The target was the phosphorelay protein LuxU from Vibrio.

Target sequence: MIKYRIDEALFQKSTGAEFTSNKGIHFRRLAVSGLKALHADVIEQSYSNKTLAHRLKGIVSACGLNDVASVCQKLELYDGVLNEKRTRKIISDMALNSICSLSI

Starting nanobody, numbered sequentially along its chain: EVQLVESGGGLVQPGGSLRLSCAASGFTFSLYVMYWVRQAPGKGLEWVSEIFPDGDLTKYADSVEGRFTISRDNAKNTLYLQMNSLRPEDTAVYYCAKLNFGRTGGRWYFGSRGQGTLVTVSS

Folding the sequences together gives this model.
């Protein structure tokens, strides 16, 4: 598992809370819950890769995971051109690593 | 399709109690943070309470803490709000909502909610 770098200044701008404060920890728990639900949907193959990348981008952008958000944007833009199985694996791995990066 | 159906509202005297229910379908209910929100006549939407997927973390607005209890039954896909010691200022349409994150990044939204159930607290 890989821990991503978190832009804590952006986290504070997005959430109104410092990353390690009680309010920040609460927001991180909300985000982790959303990422677990997303990861379950990735495993069940319930949605297109475009939709999954869009959902992942929405969560990680709120959390200061800028590099993950940038990759999600590219996966969303190039949907239909990219290998489906490899893209799903990338989304799955990023969801799990984002959970690791935000967990308390 | 996400569907949320609230019920259990009605007319009640101050000091009374009501139990609201929210039947959920179209998503894996047990994986999502769920909310109660309310809208009083002529007012904006007010967050009331939240509950995490396994029920292990709950939060309440200051105005209702100690009087309201949020709970869930994941086997029945149902969210509950027990409202005790009701006050006239609790009069509102109550909605259940599912946590979503916004597409623009940096915000979370109540992306899905039901039609609501009216609670009127009056003599």
């Amino acid at each position: 598992m890989i821990k991503y770098r978190i832009d804590e200044a952006l986290f504070q701008k997005s959430t109104g809370a410092e990353f390690t404060s009680n309010k920040g920890i609460h927001f991180r728990r909300l985000a982790v819950s959303g990422l677990k639900a997303l990861h379950a949907d990735v495993i069940e193959q319930s949605y297109s890769n475009k939709t999954l990348a869009h959902r992942l981008k929405g969560i990680v952008s709120a959390c200061g995971l800028n590099d993950v958000a940038s990759v999600c944007q590219k996966l969303e833009l190039y949907d239909g051109v990219l290998n489906e199985k490899r893209t799903r694996k990338i989304i799955s791995d990023m969801a799990l690593n984002s959970i690791c990066s935000l967990s308390i | 399709e996400v569907q949320l159906v609230e019920s259990g509202g009605g007319l009640v005297q101050p000091g009374g109690s009501l139990r609201l229910s929210c039947a959920a379908s179209g998503f894996t209910f047990s994986l999502y943070v769920m909310y109660w929100v309310r809208q009083a006549p002529g007012k904006g939407l007010e967050w009331v309470s939240e509950i995490f997927p396994d029920g292990d973390l709950t939060k309440y607005a200051d105005s209702v803490e100690g009087r309201f209890t949020i709970s869930r039954d994941n086997a029945k896909n149902t969210l509950y709000l027990q409202m005790n010691s009701l006050r006239p200022e609790d009069t509102a349409v109550y909605y259940c909502a599912k946590l979503n994150f916004g597409r623009t990044g940096g915000r979370w939204y109540f992306g899905s909610r039901g039609q609501g159930t009216l609670v009127t607290v009056s003599s």

All structures and binding effects described here were predicted by computation rather than measured.

The first candidate carried V33I in the binder's CDR1 and scored far below the starting design. V33 had rested against target L30, whereas the isoleucine variant could not be placed on the target with confidence. Isoleucine is just one carbon larger, which suggested that there was little spare room beside L30.

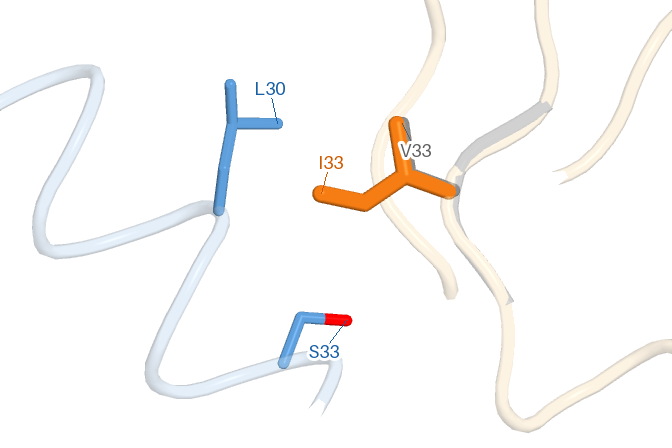
V33I laid onto the earlier design's pose, with the old side chain in gray, the new one in orange and target L30 and S33 in blue. Here and below, any dashes link polar atoms that lie close in one sampled model; the text counts only contacts that most of the models share.

With R103L in CDR3, the candidate scored about level with the starting design, which was kept. The arginine had made no steady target contact, and the leucine only grazed target H54 and G58. Elsewhere, binder L57 gained packing against target R29, and binder W108 picked up target A31 as binder F101 lost it. These shifts brought no clear net benefit.

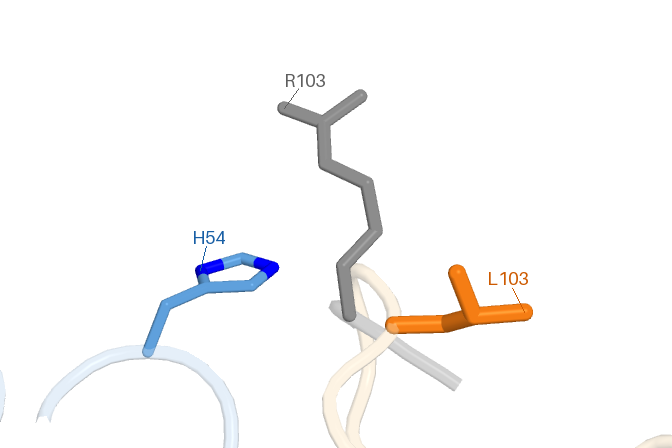
R103L beside target H54.

A candidate combining L31F in CDR1 with F101Y in CDR3 scored below the starting design. Binder L31 had touched target A37, and F101 had covered a nonpolar patch of target L30, A31, I59 and A62. No reliable binding pose emerged for the variant. A tyrosine hydroxyl may have been costly to bury in that patch, but either replacement could have been responsible.

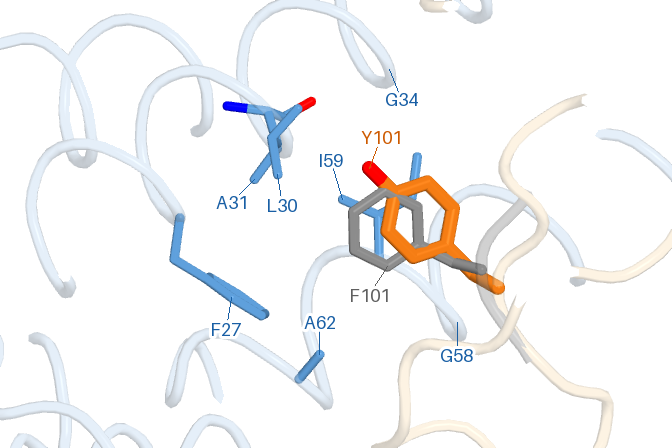
F101Y among target F27, L30, A31, I59 and A62.

The CDR3 replacement L99R scored far below the starting design. Like V33, binder L99 had leaned on target L30. The model could not settle on a placement with arginine there, plausibly because a long, charged side chain was a poor partner for a leucine surface that offered nothing to balance its charge.

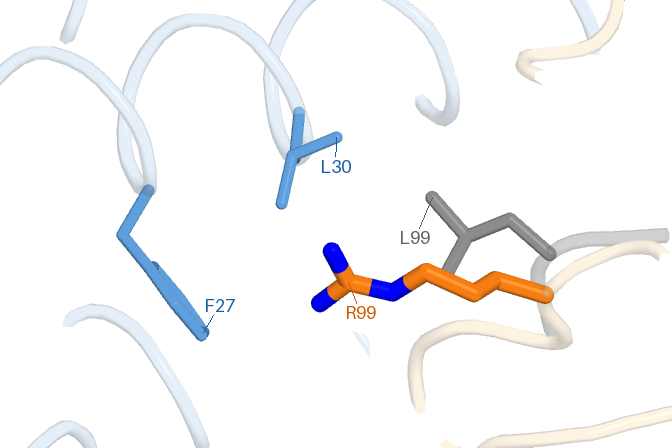
L99R laid onto the earlier design's pose, near target F27 and L30.

L99I, at the same position, scored below the starting design. The original contact with target L30 gave way to an uncertain pose. Isoleucine matches leucine in size and nonpolar character but branches closer to the backbone, so shape appeared to matter here as well as greasiness.

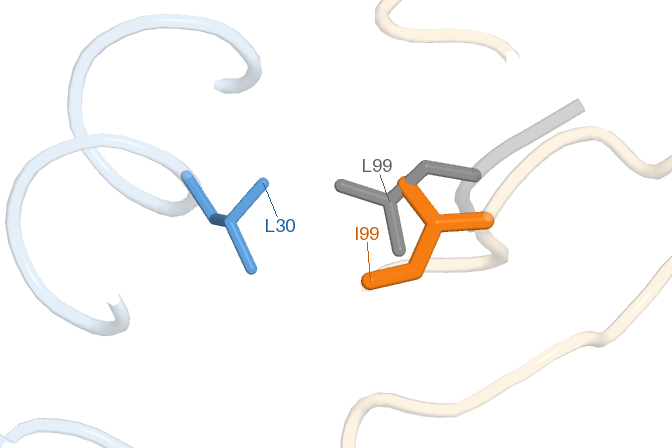
L99I next to target L30.

Together, the CDR1 replacements L31F and Y32L scored far below the starting design. Both original residues had packed against target A37, and the variant had no dependable pose. Moving the aromatic ring one position along the loop may have spoiled the fit against this helix, although the two effects could not be separated.

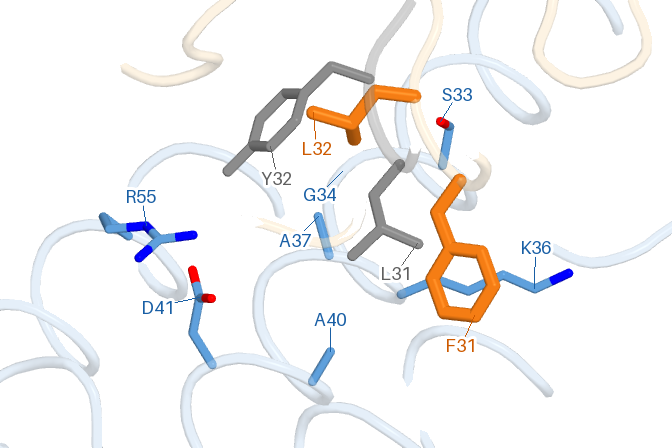
L31F and Y32L with target S33, K36, A37, A40, D41 and R55.

G102K in CDR3 scored above the starting design and became the best design so far. The glycine had only brushed target G58, and the lysine made no consistent target contact, so direct contacts did not explain the gain. Replacing glycine restricts a backbone and might have steadied the loop next to binder F101.

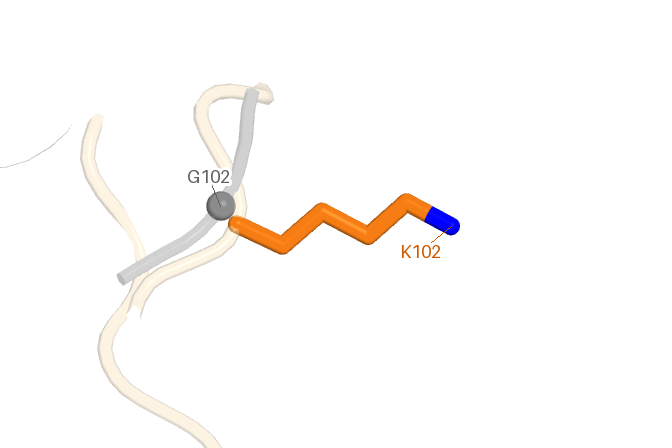
G102K, with no target residue close enough to be drawn.

Made on the design carrying K102, the CDR2 replacement E50V scored far below it. Binder E50 had formed a hydrogen bond with target H26, which a valine side chain cannot do. The variant could not be positioned reliably, consistent with that polar contact helping to hold the binder in place.

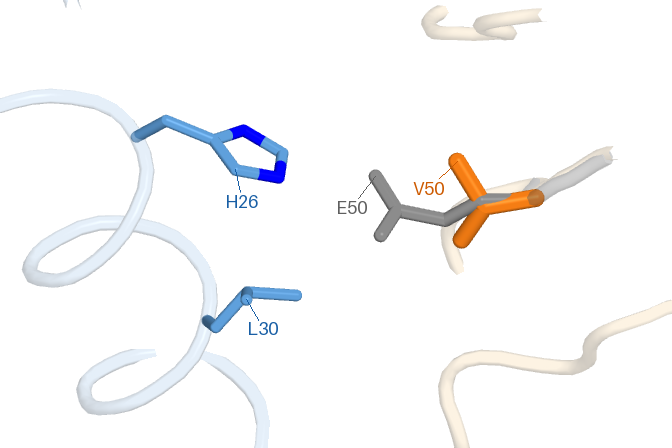
E50V laid onto the earlier design's pose, near target H26 and L30.

The candidate with Y32S scored far below the best design so far. In that design, binder Y32 both lay against target A37 and hydrogen-bonded to target R55. With serine, the pose became uncertain. Serine retains a hydroxyl, but it was probably too short to reach R55 and had no ring to cover A37.

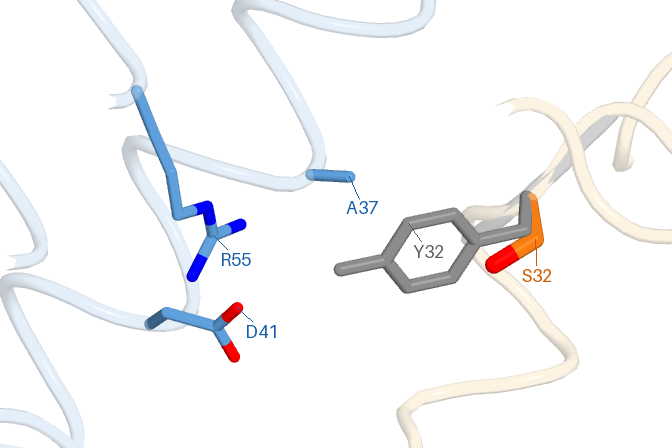
Y32S laid onto the earlier design's pose, with target A37, D41 and R55.

L99I was tried again, now alongside K102, and scored below the best design so far. This time the contacts could be read: isoleucine still touched target L30, and binder W108 gained a contact with it too. Keeping the same partner was evidently not enough, and leucine's shape seemed to fit it better.

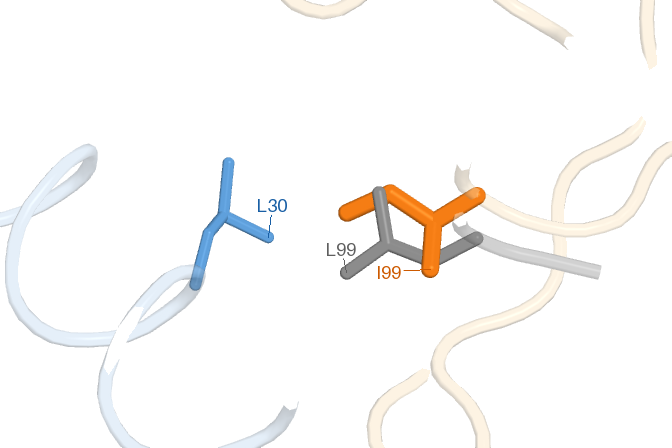
L99I and target L30.

In CDR2, F52V scored far below the best design so far. The phenylalanine had stretched across target H26, R29, L30 and S33, along one face of a helix. The valine variant yielded no trustworthy pose, probably because such a short side chain could not span successive helical turns as the ring had.

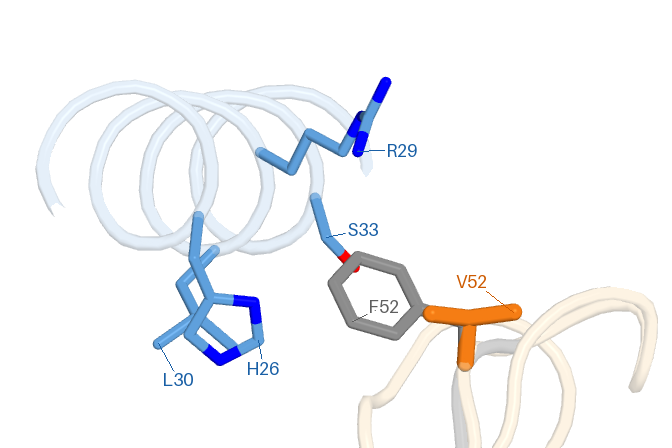
F52V laid onto the earlier design's pose, against target H26, R29, L30 and S33.

W108I in CDR3 scored above the best design so far and was carried forward with K102. The tryptophan had contacted target F27, A31, A62 and C63. Isoleucine kept only F27, while binder F101 gained packing against that same target ring. The smaller residue may have let F101 settle more comfortably, which would explain how a side chain could touch less of the target and still improve predicted binding.

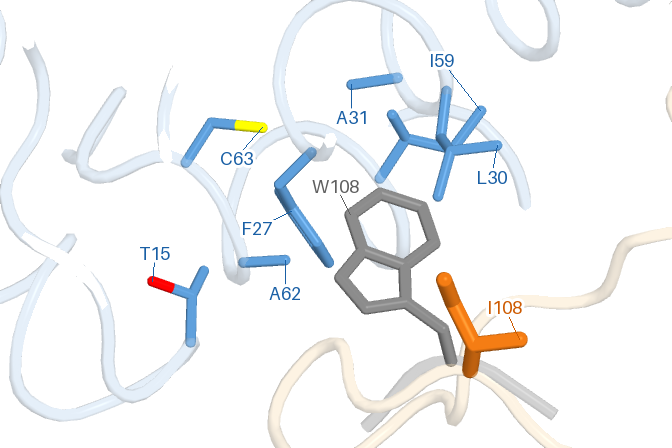
W108I among target T15, F27, L30, A31, I59, A62 and C63.

The CDR2 replacement P53S scored far below the design carrying K102 and I108. Proline had made only glancing contact with target S33, and serine made no lasting contact, a difference too small to explain the drop. Proline constrains the backbone, so it may have held the loop in a shape that presented the neighboring F52 to the target.

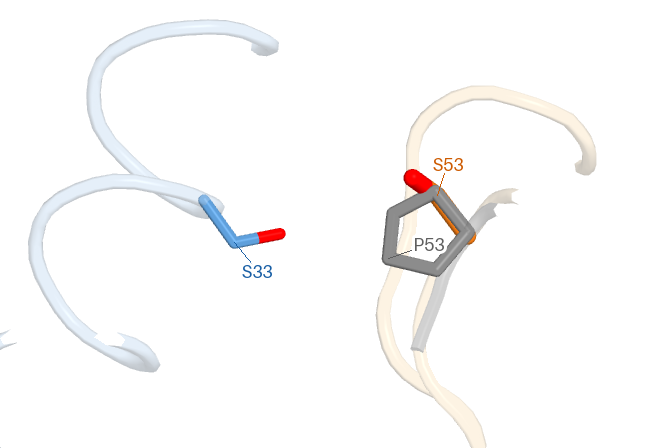
P53S near target S33.

Pairing P53S with G106S in CDR3 gave a candidate that scored far below the best design so far. Binder S53 again had no steady partner. G106 had skimmed target F27, G58 and A62, whereas S106 packed against target T15 and F27 and formed a backbone-to-backbone hydrogen bond with target S14. These contacts did not rescue a design carrying P53S, and the effect of G106S alone remained unknown.

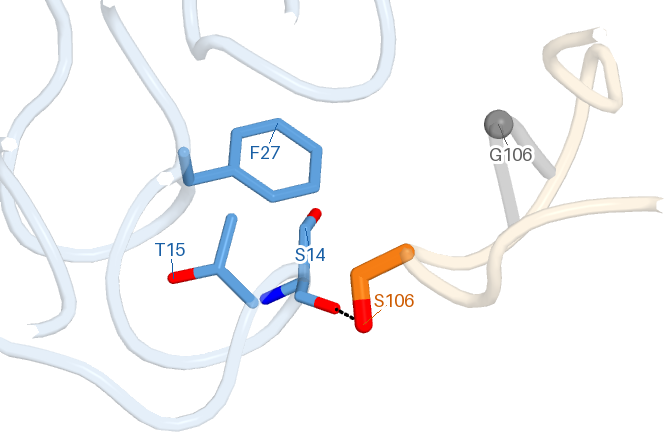
G106S with target S14, T15 and F27, the old binder laid onto the new pose.

F101W scored below the best design so far. Binder F101 had nestled against target F27, L30, A31 and I59, and tryptophan retained these partners while also reaching A62. The contacts alone did not account for the loss. The larger ring may have fitted awkwardly or brought its polar NH into nonpolar surroundings.

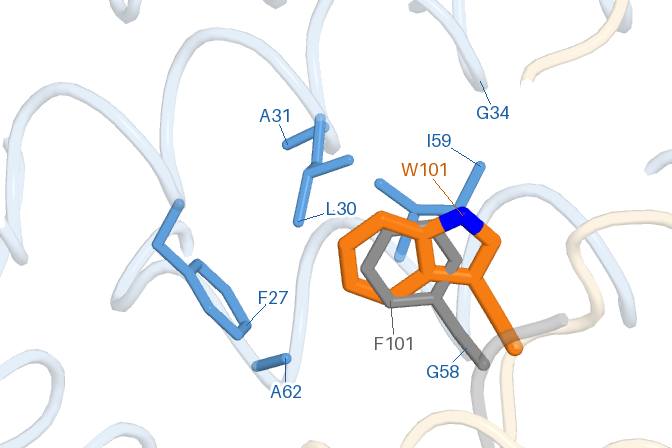
F101W among target F27, L30, A31, I59 and A62.

A candidate with Y35L in CDR1 and L99D in CDR3 scored far below the best design so far. Binder Y35 had lightly touched target L30 and L99 had packed against it, but the variant could not be docked convincingly. A charge beside L30 was a likely cause, in keeping with L99R, though the loss of the tyrosine could also have contributed.

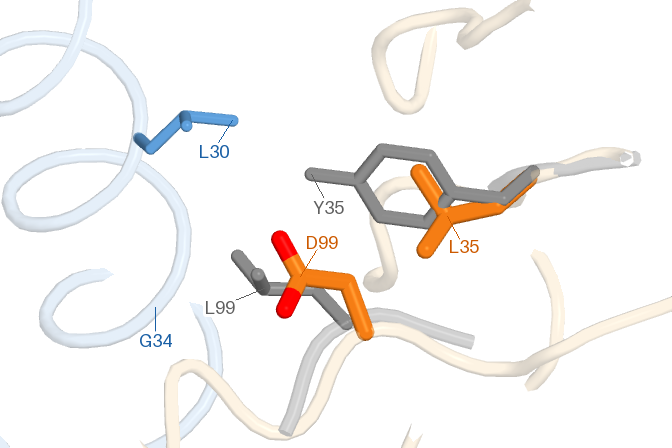
L99D and Y35L near target L30 and G34.

With F101L, the candidate scored below the best design so far. Leucine held on to target F27 and A31 but lost L30 and I59, and the hydrogen bond from binder Y32 to target R55 also disappeared. Taken with F101W, this suggested that phenylalanine suited the patch better than either a smaller or a larger nonpolar side chain.

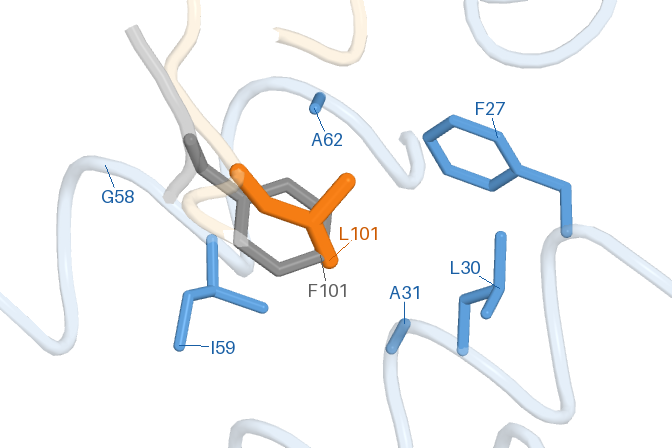
F101L among target F27, L30, A31, G58, I59 and A62.

The combination of L31R in CDR1 and T104S in CDR3 scored above the best design so far, and both replacements were kept. Binder L31 had packed only against target A37. Arginine preserved that contact, extended to A40 and formed a salt bridge with target E44, its long stem lying on the alanines and its charged tip meeting the acid. Neither threonine nor serine at binder position 104 touched the target steadily. L31R was therefore the likelier contributor, but no candidate isolated it.

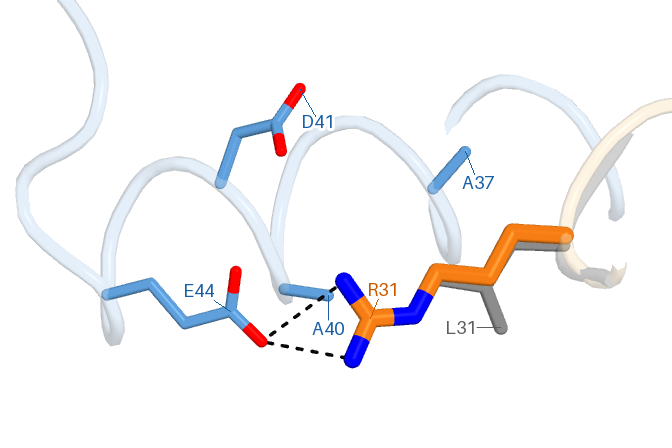
L31R with target A37, A40, D41 and E44.

The best design overall carried L31R, G102K, T104S and W108I. It scored far above the starting design, and its interface was predicted with confidence.

Final sequence: EVQLVESGGGLVQPGGSLRLSCAASGFTFSRYVMYWVRQAPGKGLEWVSEIFPDGDLTKYADSVEGRFTISRDNAKNTLYLQMNSLRPEDTAVYYCAKLNFKRSGGRIYFGSRGQGTLVTVSS

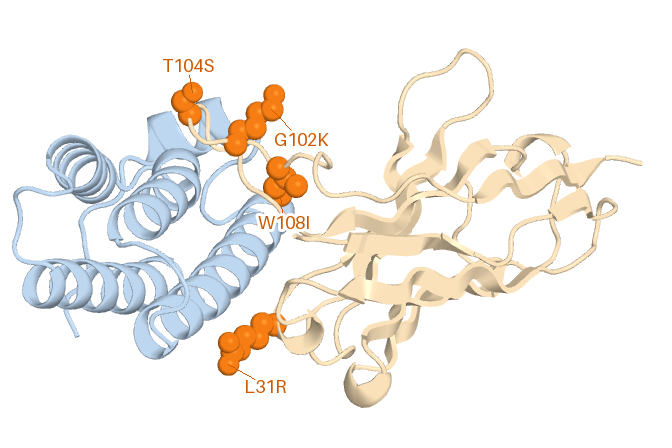
The whole final complex, with the target in pale blue, the binder in pale orange and the side chains changed by L31R, G102K, T104S and W108I as orange spheres.

The predictions favored a binder that covered LuxU's nonpolar helical surface with closely fitted side chains. Target L30 was best met by valine at binder position 33 and leucine at 99, with phenylalanine at 52 spanning the helix from target H26 to S33. Phenylalanine was also preferred at 101, where it finally lay against target F27, A31 and I59, and isoleucine did better than tryptophan at 108, beside target F27.

Around that core, the predictions favored polar groups long enough to reach a partner: binder E50 for target H26, which binder K59 also touched, and binder Y32 for target R55. Binder R31 paired with target E44, though it was tested only with T104S. Proline at 53 and lysine at 102 were preferred despite little direct contact, possibly through their effects on loop shape.

The changes to avoid, on these predictions, were charge or altered branching at 99, extra bulk at 33, a larger or smaller residue at 101, and loss of the rings at 32 and 52, the glutamate at 50 or the proline at 53. Touching more of the target did not by itself improve predicted binding, which appeared to depend more on how well each side chain fitted its place.